Designing a minibinder against LptB

The starting design is a minibinder with one helix and three strands. Its target is LptB, the ATP-binding protein of the bacterial lipopolysaccharide export system.

Target sequence: MATLTAKNLAKAYKGRRVVEDVSLTVNSGEIVGLLGPNGAGKTTTFYMVVGIVPRDAGNIIIDDEDISLLPLHARARRGIGYLPQEASIFRRLSVFDNLMAVLQIRDDLTAEQREDRANELMEEFHIEHLRDSMGQALSGGERRRVEIARALAANPKFILLDEPFAGVDPISVIDIKRIIEHLRDSGSAC

Starting design: EEYEEIAKELSLFLSILLPFVDSVIIAFPSDEPPEKGLILMRVKEENGKLKVKFEVIQEIKEQ

The two are predicted to dock like this:
Amino acid sequence: MATLTAKNLAKAYKGRRVVEDVSLTVNSGEIVGLLGPNGAGKTTTFYMVVGIVPRDAGNIIIDDEDISLLPLHARARRGIGYLPQEASIFRRLSVFDNLMAVLQIRDDLTAEQREDRANELMEEFHIEHLRDSMGQALSGGERRRVEIARALAANPKFILLDEPFAGVDPISVIDIKRIIEHLRDSGSAC
Amino acid sequence: EEYEEIAKELSLFLSILLPFVDSVIIAFPSDEPPEKGLILMRVKEENGKLKVKFEVIQEIKEQ
Repeated sequence: MATLTAKNLAKAYKGRRVVEDVSLTVNSGEIVGLLGPNGAGKTTTFYMVVGIVPRDAGNIIIDDEDISLLPLHARARRGIGYLPQEASIFRRLSVFDNLMAVLQIRDDLTAEQREDRANELMEEFHIEHLRDSMGQALSGGERRRVEIARALAANPKFILLDEPFAGVDPISVIDIKRIIEHLRDSGSAC
Repeated sequence: EEYEEIAKELSLFLSILLPFVDSVIIAFPSDEPPEKGLILMRVKEENGKLKVKFEVIQEIKEQ
């Protein structure tokens, strides 16, 4: 069981309070979405939870540990996974090396286990044929599959998705959904 | 209505992800529900059905 809590978050830019007193809780087994028009504080709230935007007030807590002052990479070690809206693929790394860049952080895995995991993810996302392709050479759908696989490589407790289907064609979205559904039905662990 | 369509589409996708992670947090595109502000959509699976709740967690102060 895992809980992510944001309490009384506030953020102002040049005296303009964009987020004034925002609280939310995400429990294990829940999906939580932030919605709202420009100016409602959506993006700022989301980025404060991720760790990209420093808060002016409030606390961010995972399982009774206050992570409010931790930078993004330290939050990732506490189980925060983040998928940015923009293309985030490492353009000059192969697909394999994009996955290994994240897996190298996994202290719980040996070098052999990291490589095995990368191979498993490539197979699960049907990107094994792209293993040696550079990130900059991928189509939008291929790139997004690699980016999602890379986010899962960190084995997150909470995955934070920033507009995950913006700019991805509908066929690629369907393929991603089918791949994930297949993994669930087979009973395989992540 | 636009939120309902988004919620249905993402709830189907995200129910697939839940077996692999503890929880998913999503920032949706900046669409314009009038008059509400920052809305928290909470989705939960109970007895094979998805339950969706909406909460306003910050009002727009635009005057």

The binder's first strand pairs with target strands on both sides, around V32 and I159. Its second strand runs along target I31 to L35, and its helix rests on target I31, F165 and I180. Below, residues belong to the binder unless marked as the target's.

All structures and outcomes here are computed from models of the interface, not measured. Each round mutates the working design, the best so far, which changes only when a variant outperforms it.

Is the S30R, M41P variant expected to keep, gain or lose binding?

Prediction: Likely to lose binding. Loop residue S30 hydrogen-bonds to target N38, and M41 pairs its second-strand backbone with target G33, but the variant cannot be placed reliably. Proline lacks the amide hydrogen used in strand pairing, making it a plausible cause, though R30 may contribute.

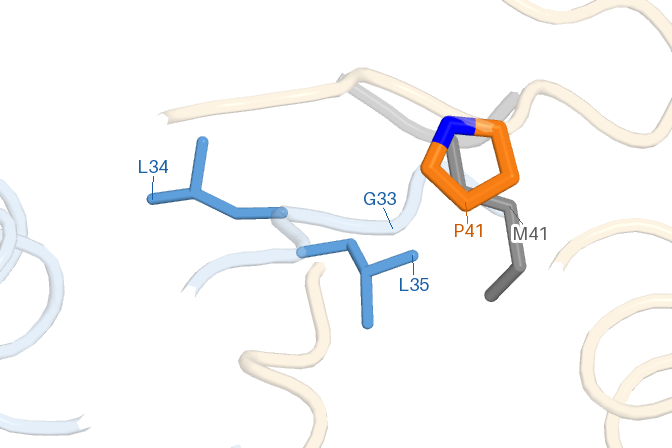
M41P near target G33, L34 and L35, with the old side chain gray, the new one orange and target residues blue. Throughout, dashed lines are the polar contacts of just the one model drawn; a bond that most other predictions lack is treated as absent in the text.

Is binding stronger or weaker with S30A?

Prediction: Neither; about equal. Alanine gives up the hydrogen bond to target N38 and leans on target P37, which suggests the serine hydroxyl is dispensable here. S30 stays.

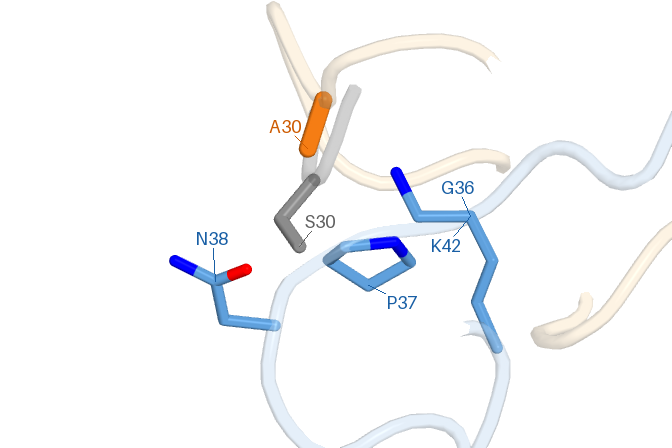
S30A near target P37 and N38.

What is the net effect of D22E, S23G, V24I and P29E?

Prediction: A net gain in binding, and all four are carried forward. Just before the first strand, the longer E22 adds a hydrogen bond to target S28 and touches target F158. G23 loses serine's side-chain contacts but stays paired with target K157 and I159, while I24 keeps valine's partners. In the following loop, E29 drops a backbone bond to target K42 and sits near the like-charged target E163. No single mutation can be credited.

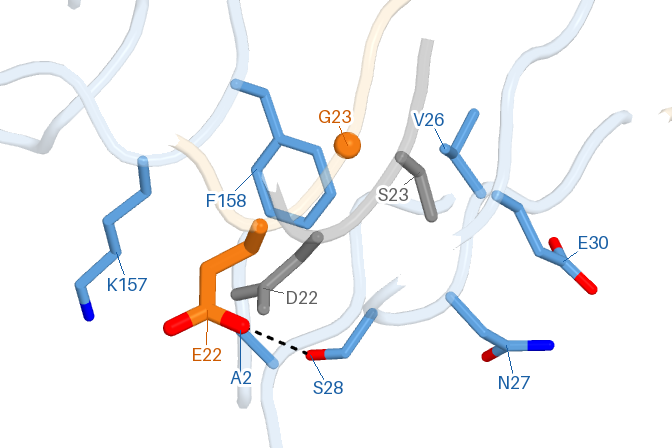
D22E and S23G near target S28, K157 and F158.

Does F28Q help, hurt or make no difference?

Prediction: It helps, and joins the working design. At the end of the first strand, phenylalanine lies against target G33, L35 and I176. Glutamine instead hydrogen-bonds to target E163 and the backbone of target F165, while staying paired with target L34. Its amide probably suits this loop's polar groups better than a ring does.

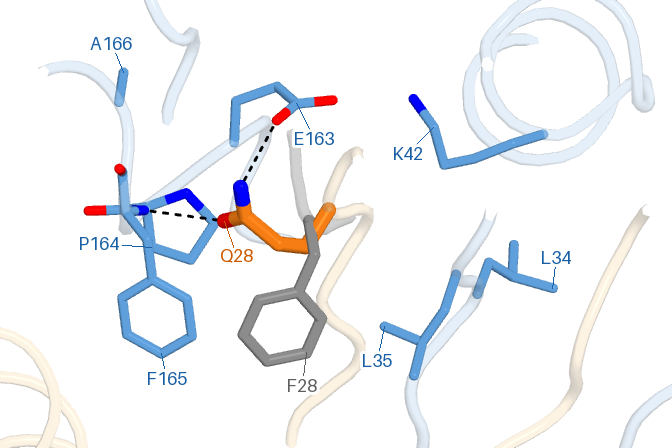
F28Q near target L35, E163 and F165.

Is the I24P, A27Y variant predicted to be the better binder?

Prediction: No, far worse. In the working design, I24 pairs with target E30 and V32, and A27 with target L161 and E163. The variant yields no trustworthy pose. Proline could break the first strand's pairing and tyrosine could crowd it, but this round cannot separate them.

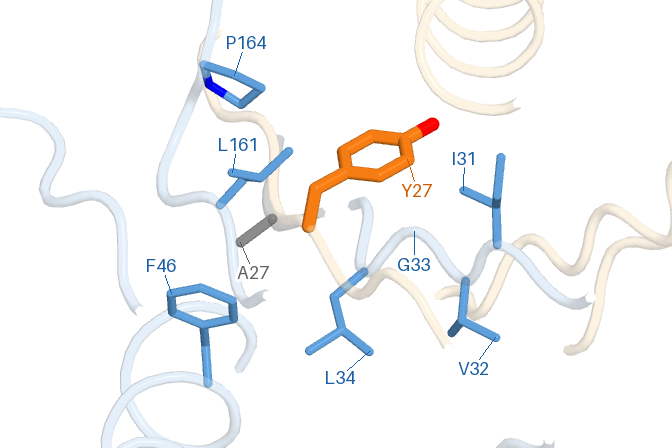
A27Y near target L34, F46 and L161.

Does the F13I, K44R variant at least match the working design?

Prediction: Yes, it surpasses it, and both mutations are kept. In the helix, I13 retains phenylalanine's contact with target L161 but lets go of target P164 and F165. On the second strand, K44 only grazes target E30, whereas R44 forms a salt bridge with it. That charge pair may explain the gain, though neither mutation is tried alone.

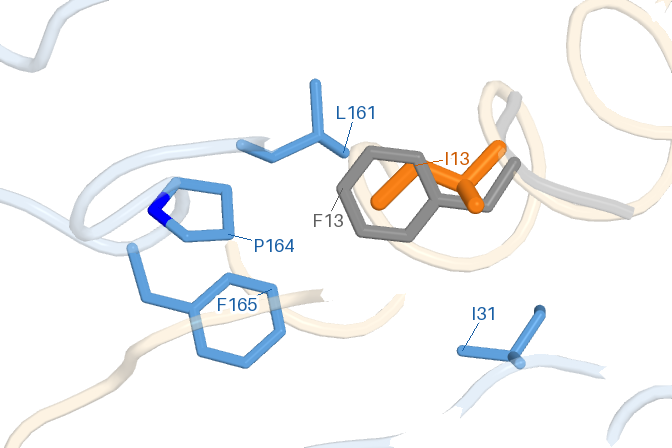
F13I near target L161, P164 and F165.

Should I26V be expected to keep, gain or lose binding?

Prediction: Likely to lose binding. Valine preserves the first strand's pairing with target V32 and L34 but, one carbon smaller, no longer reaches target I31. Nearer the start of the helix, contacts with target V168 and F165 also go. Isoleucine appears to fill this hydrophobic space better, and it stays.

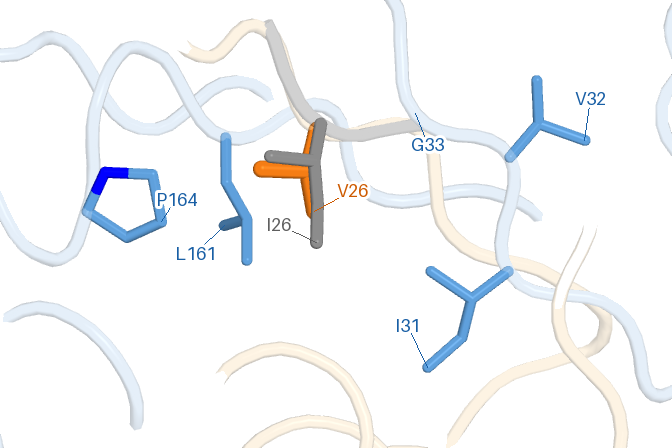
I26V near target I31, L161 and P164.

Which word fits binding after D31I, stronger or weaker?

Prediction: Neither; about equal. D31, in the loop after the first strand, touches target P170 and makes a backbone hydrogen bond with target I171. Isoleucine finds no lasting partner, so those contacts seem to matter little. D31 is retained.

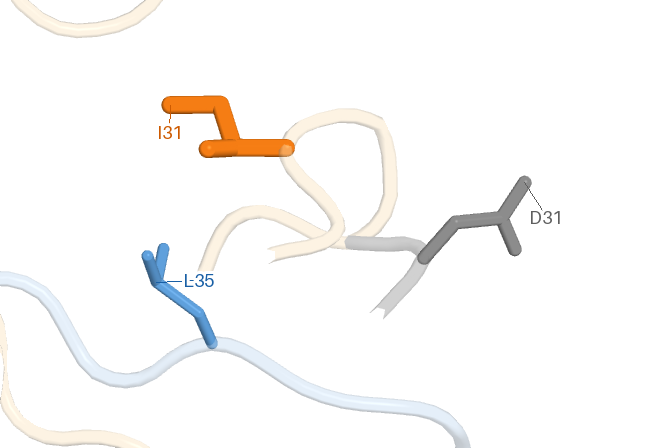
D31I with target L35, the old binder laid onto the new pose.

What is the net effect of A27Y alone?

Prediction: A large net loss in binding. Tyrosine keeps alanine's backbone pairing and contact with target F46, adds target K42, and hydrogen-bonds to target T43. These extra contacts do not explain the loss. Perhaps the bulky, rigid ring fits only by shifting the binder, since E29 loses its bond to target E163 and the helix changes partners.

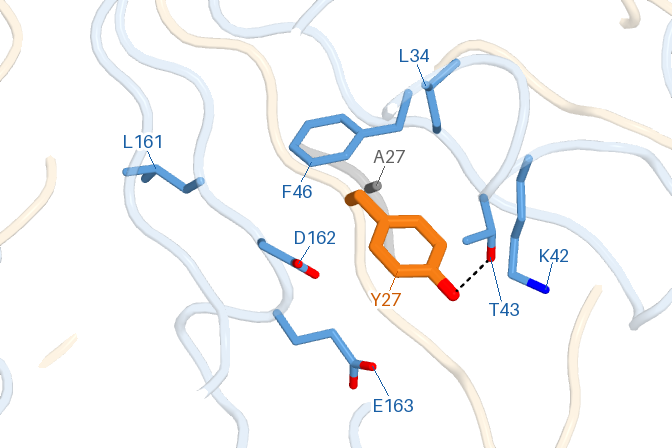
A27Y near target K42, T43 and F46.

Are D31E and E45N together helpful, harmful or neutral?

Prediction: Neutral, so neither is adopted. E31 reproduces aspartate's contacts with target P170 and I171. On the second strand, N45 gives up the salt bridge to target R184 and merely brushes target G29, suggesting that this bridge is not essential.

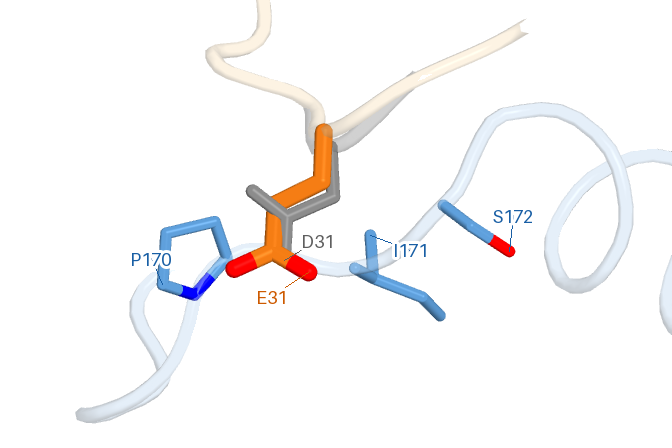
D31E near target P170 and I171.

Do L17G and G23S make the better binder?

Prediction: No, a far worse one. From the helix, L17 sits among target I148, L152, I159 and L161, whereas glycine scarcely meets target L152. S23 regains its original contacts with target N27, E30 and F158. Emptying the hydrophobic pocket with a helix-loosening glycine seems the likelier cause, though it is not isolated.

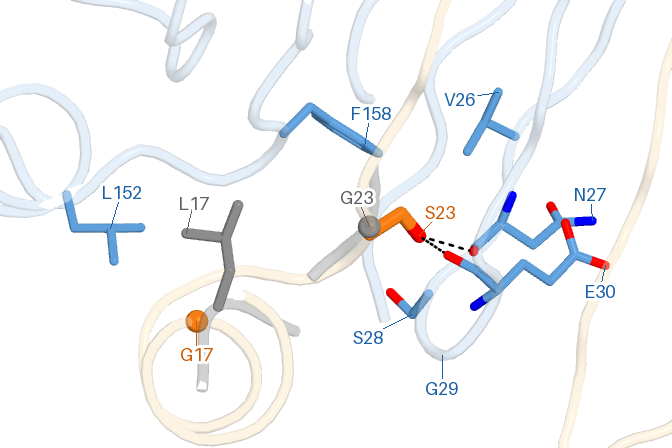
G23S and L17G near target N27, E30, L152 and F158.

If the bar is the working design, does D31F clear it?

Prediction: Yes, it matches it, but does not replace it. Phenylalanine leaves target P170 and I171 for target V168. With acidic, branched and aromatic residues all faring alike, this loop position looks tolerant.

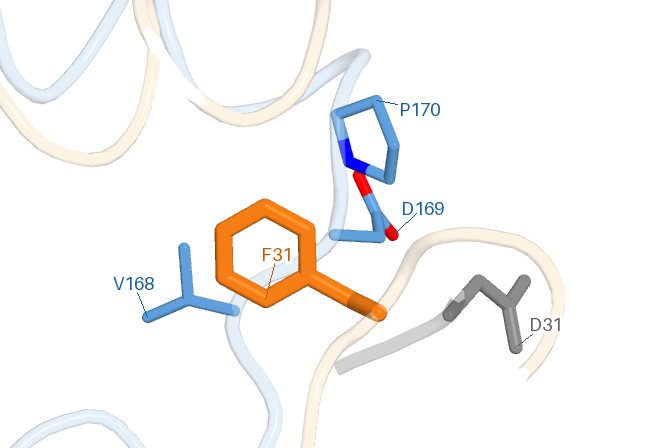
D31F near target V168 and P170, the old binder laid onto the new pose.

Is a variant with A7L, I16L, L17D and I25L expected to keep, gain or lose binding?

Prediction: Likely to lose a great deal. In the helix, L7 loses alanine's faint contact with target I179 and L183, L16 only skims target F125, and D17 abandons leucine's pocket. L25 keeps its first-strand contacts and adds target V32. A charge facing a nonpolar pocket is the leading suspect, but the others may share the cost.

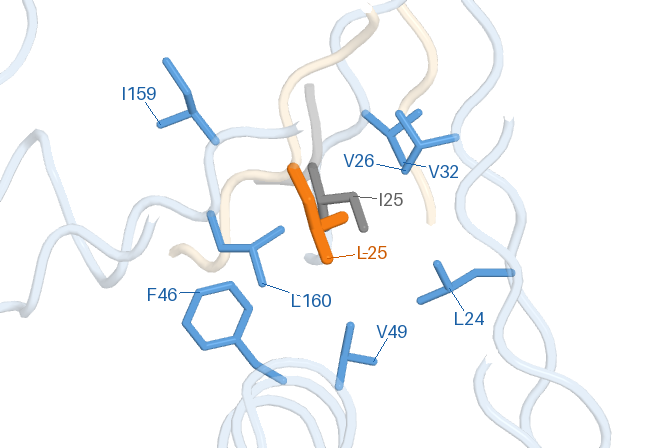
I25L near target V26, V32, F46 and L160.

Is binding stronger or weaker with E2Q, L17I, S30Q and D31V?

Prediction: Much weaker. In the working design, E2 touches target V168, L17 fills its pocket, and S30 and D31 hydrogen-bond to target G36 and I171. The variant has no dependable pose, so the cause is unclear. Isoleucine branches closer to the backbone than leucine and might fit the helix or pocket poorly.

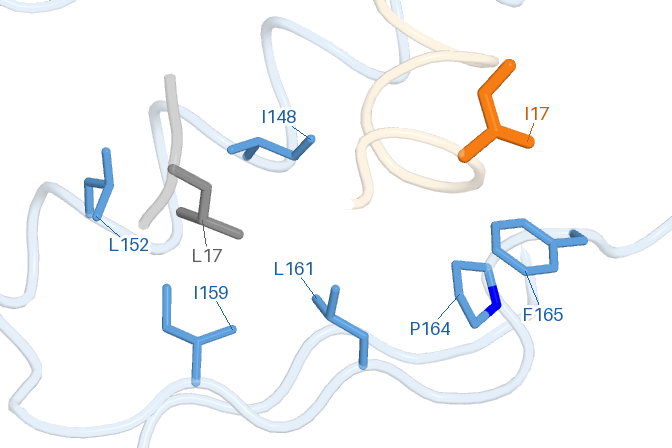
L17I near target I148, L152, I159 and L161, the variant laid onto the earlier design's pose.

What is the net effect of A27L and I60K?

Prediction: A net gain in binding, and both are carried forward. L27 keeps the strand pairing and extends beyond target F46 to target K42, T43, D162 and E163. Near the binder's tail, K60 trades contact with target P37 and A40 for a light touch on target N38 and G39. Leucine, smaller and more flexible than tyrosine, may fill the space without strain, although K60 could contribute.

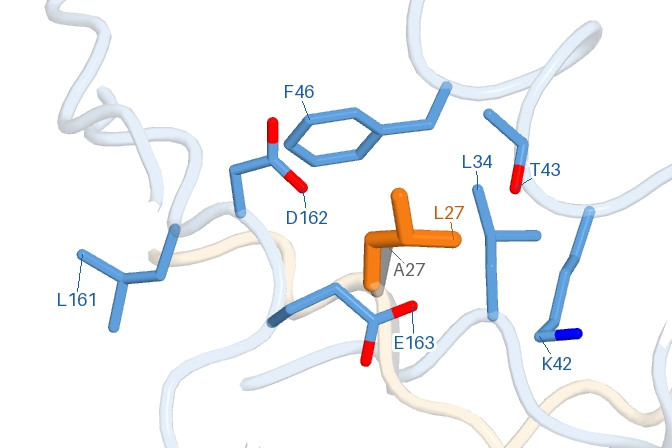
A27L near target K42, T43, F46 and D162.

Do E9L, I13F, Q28A and E29P help, hurt or leave binding unchanged?

Prediction: They hurt badly. In the helix, L9 loses a salt bridge to target R144, and F13 moves from target L161 and P164 to target F165. A28 cannot make glutamine's hydrogen bonds to target E163 and F165, and P29 loses a backbone bond to target E163. Removing these polar links together probably accounts for the drop.

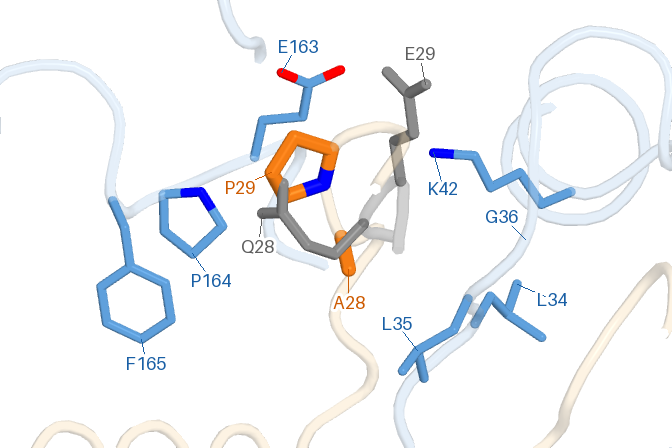
Q28A and E29P near target K42, E163 and F165.

The best design overall carries D22E, S23G, V24I, P29E, F28Q, F13I, K44R, A27L and I60K. It is predicted to bind far better than the start, with a confidently modelled interface.

Final design: EEYEEIAKELSLILSILLPFVEGIIILQESDEPPEKGLILMRVREENGKLKVKFEVIQEKKEQ

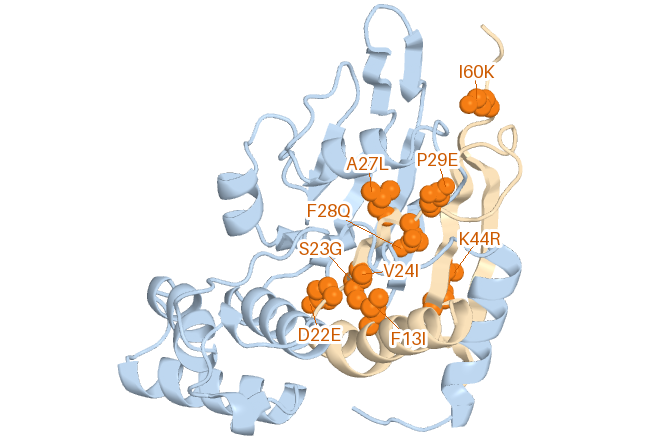
The final complex, target pale blue and binder pale orange, with side chains that differ from the start as orange spheres.

For this target, the predictions favor unbroken strand pairing through binder positions 22 to 28 and 39 to 43, backed by well-fitted hydrophobic side chains. They prefer isoleucine at 26 to reach target I31, and glutamine at 28 to bond with target E163 and F165. Evidence from combined mutations also supports leucine at 17 in the pocket by target L152, leucine at 27 against target F46, arginine at 44 opposite target E30, and glutamate at 9 opposite target R144. Position 31 accepts varied side chains. The predictions argue against tyrosine at 27 and valine at 26 and, less directly, against proline in the paired strands or replacing L17.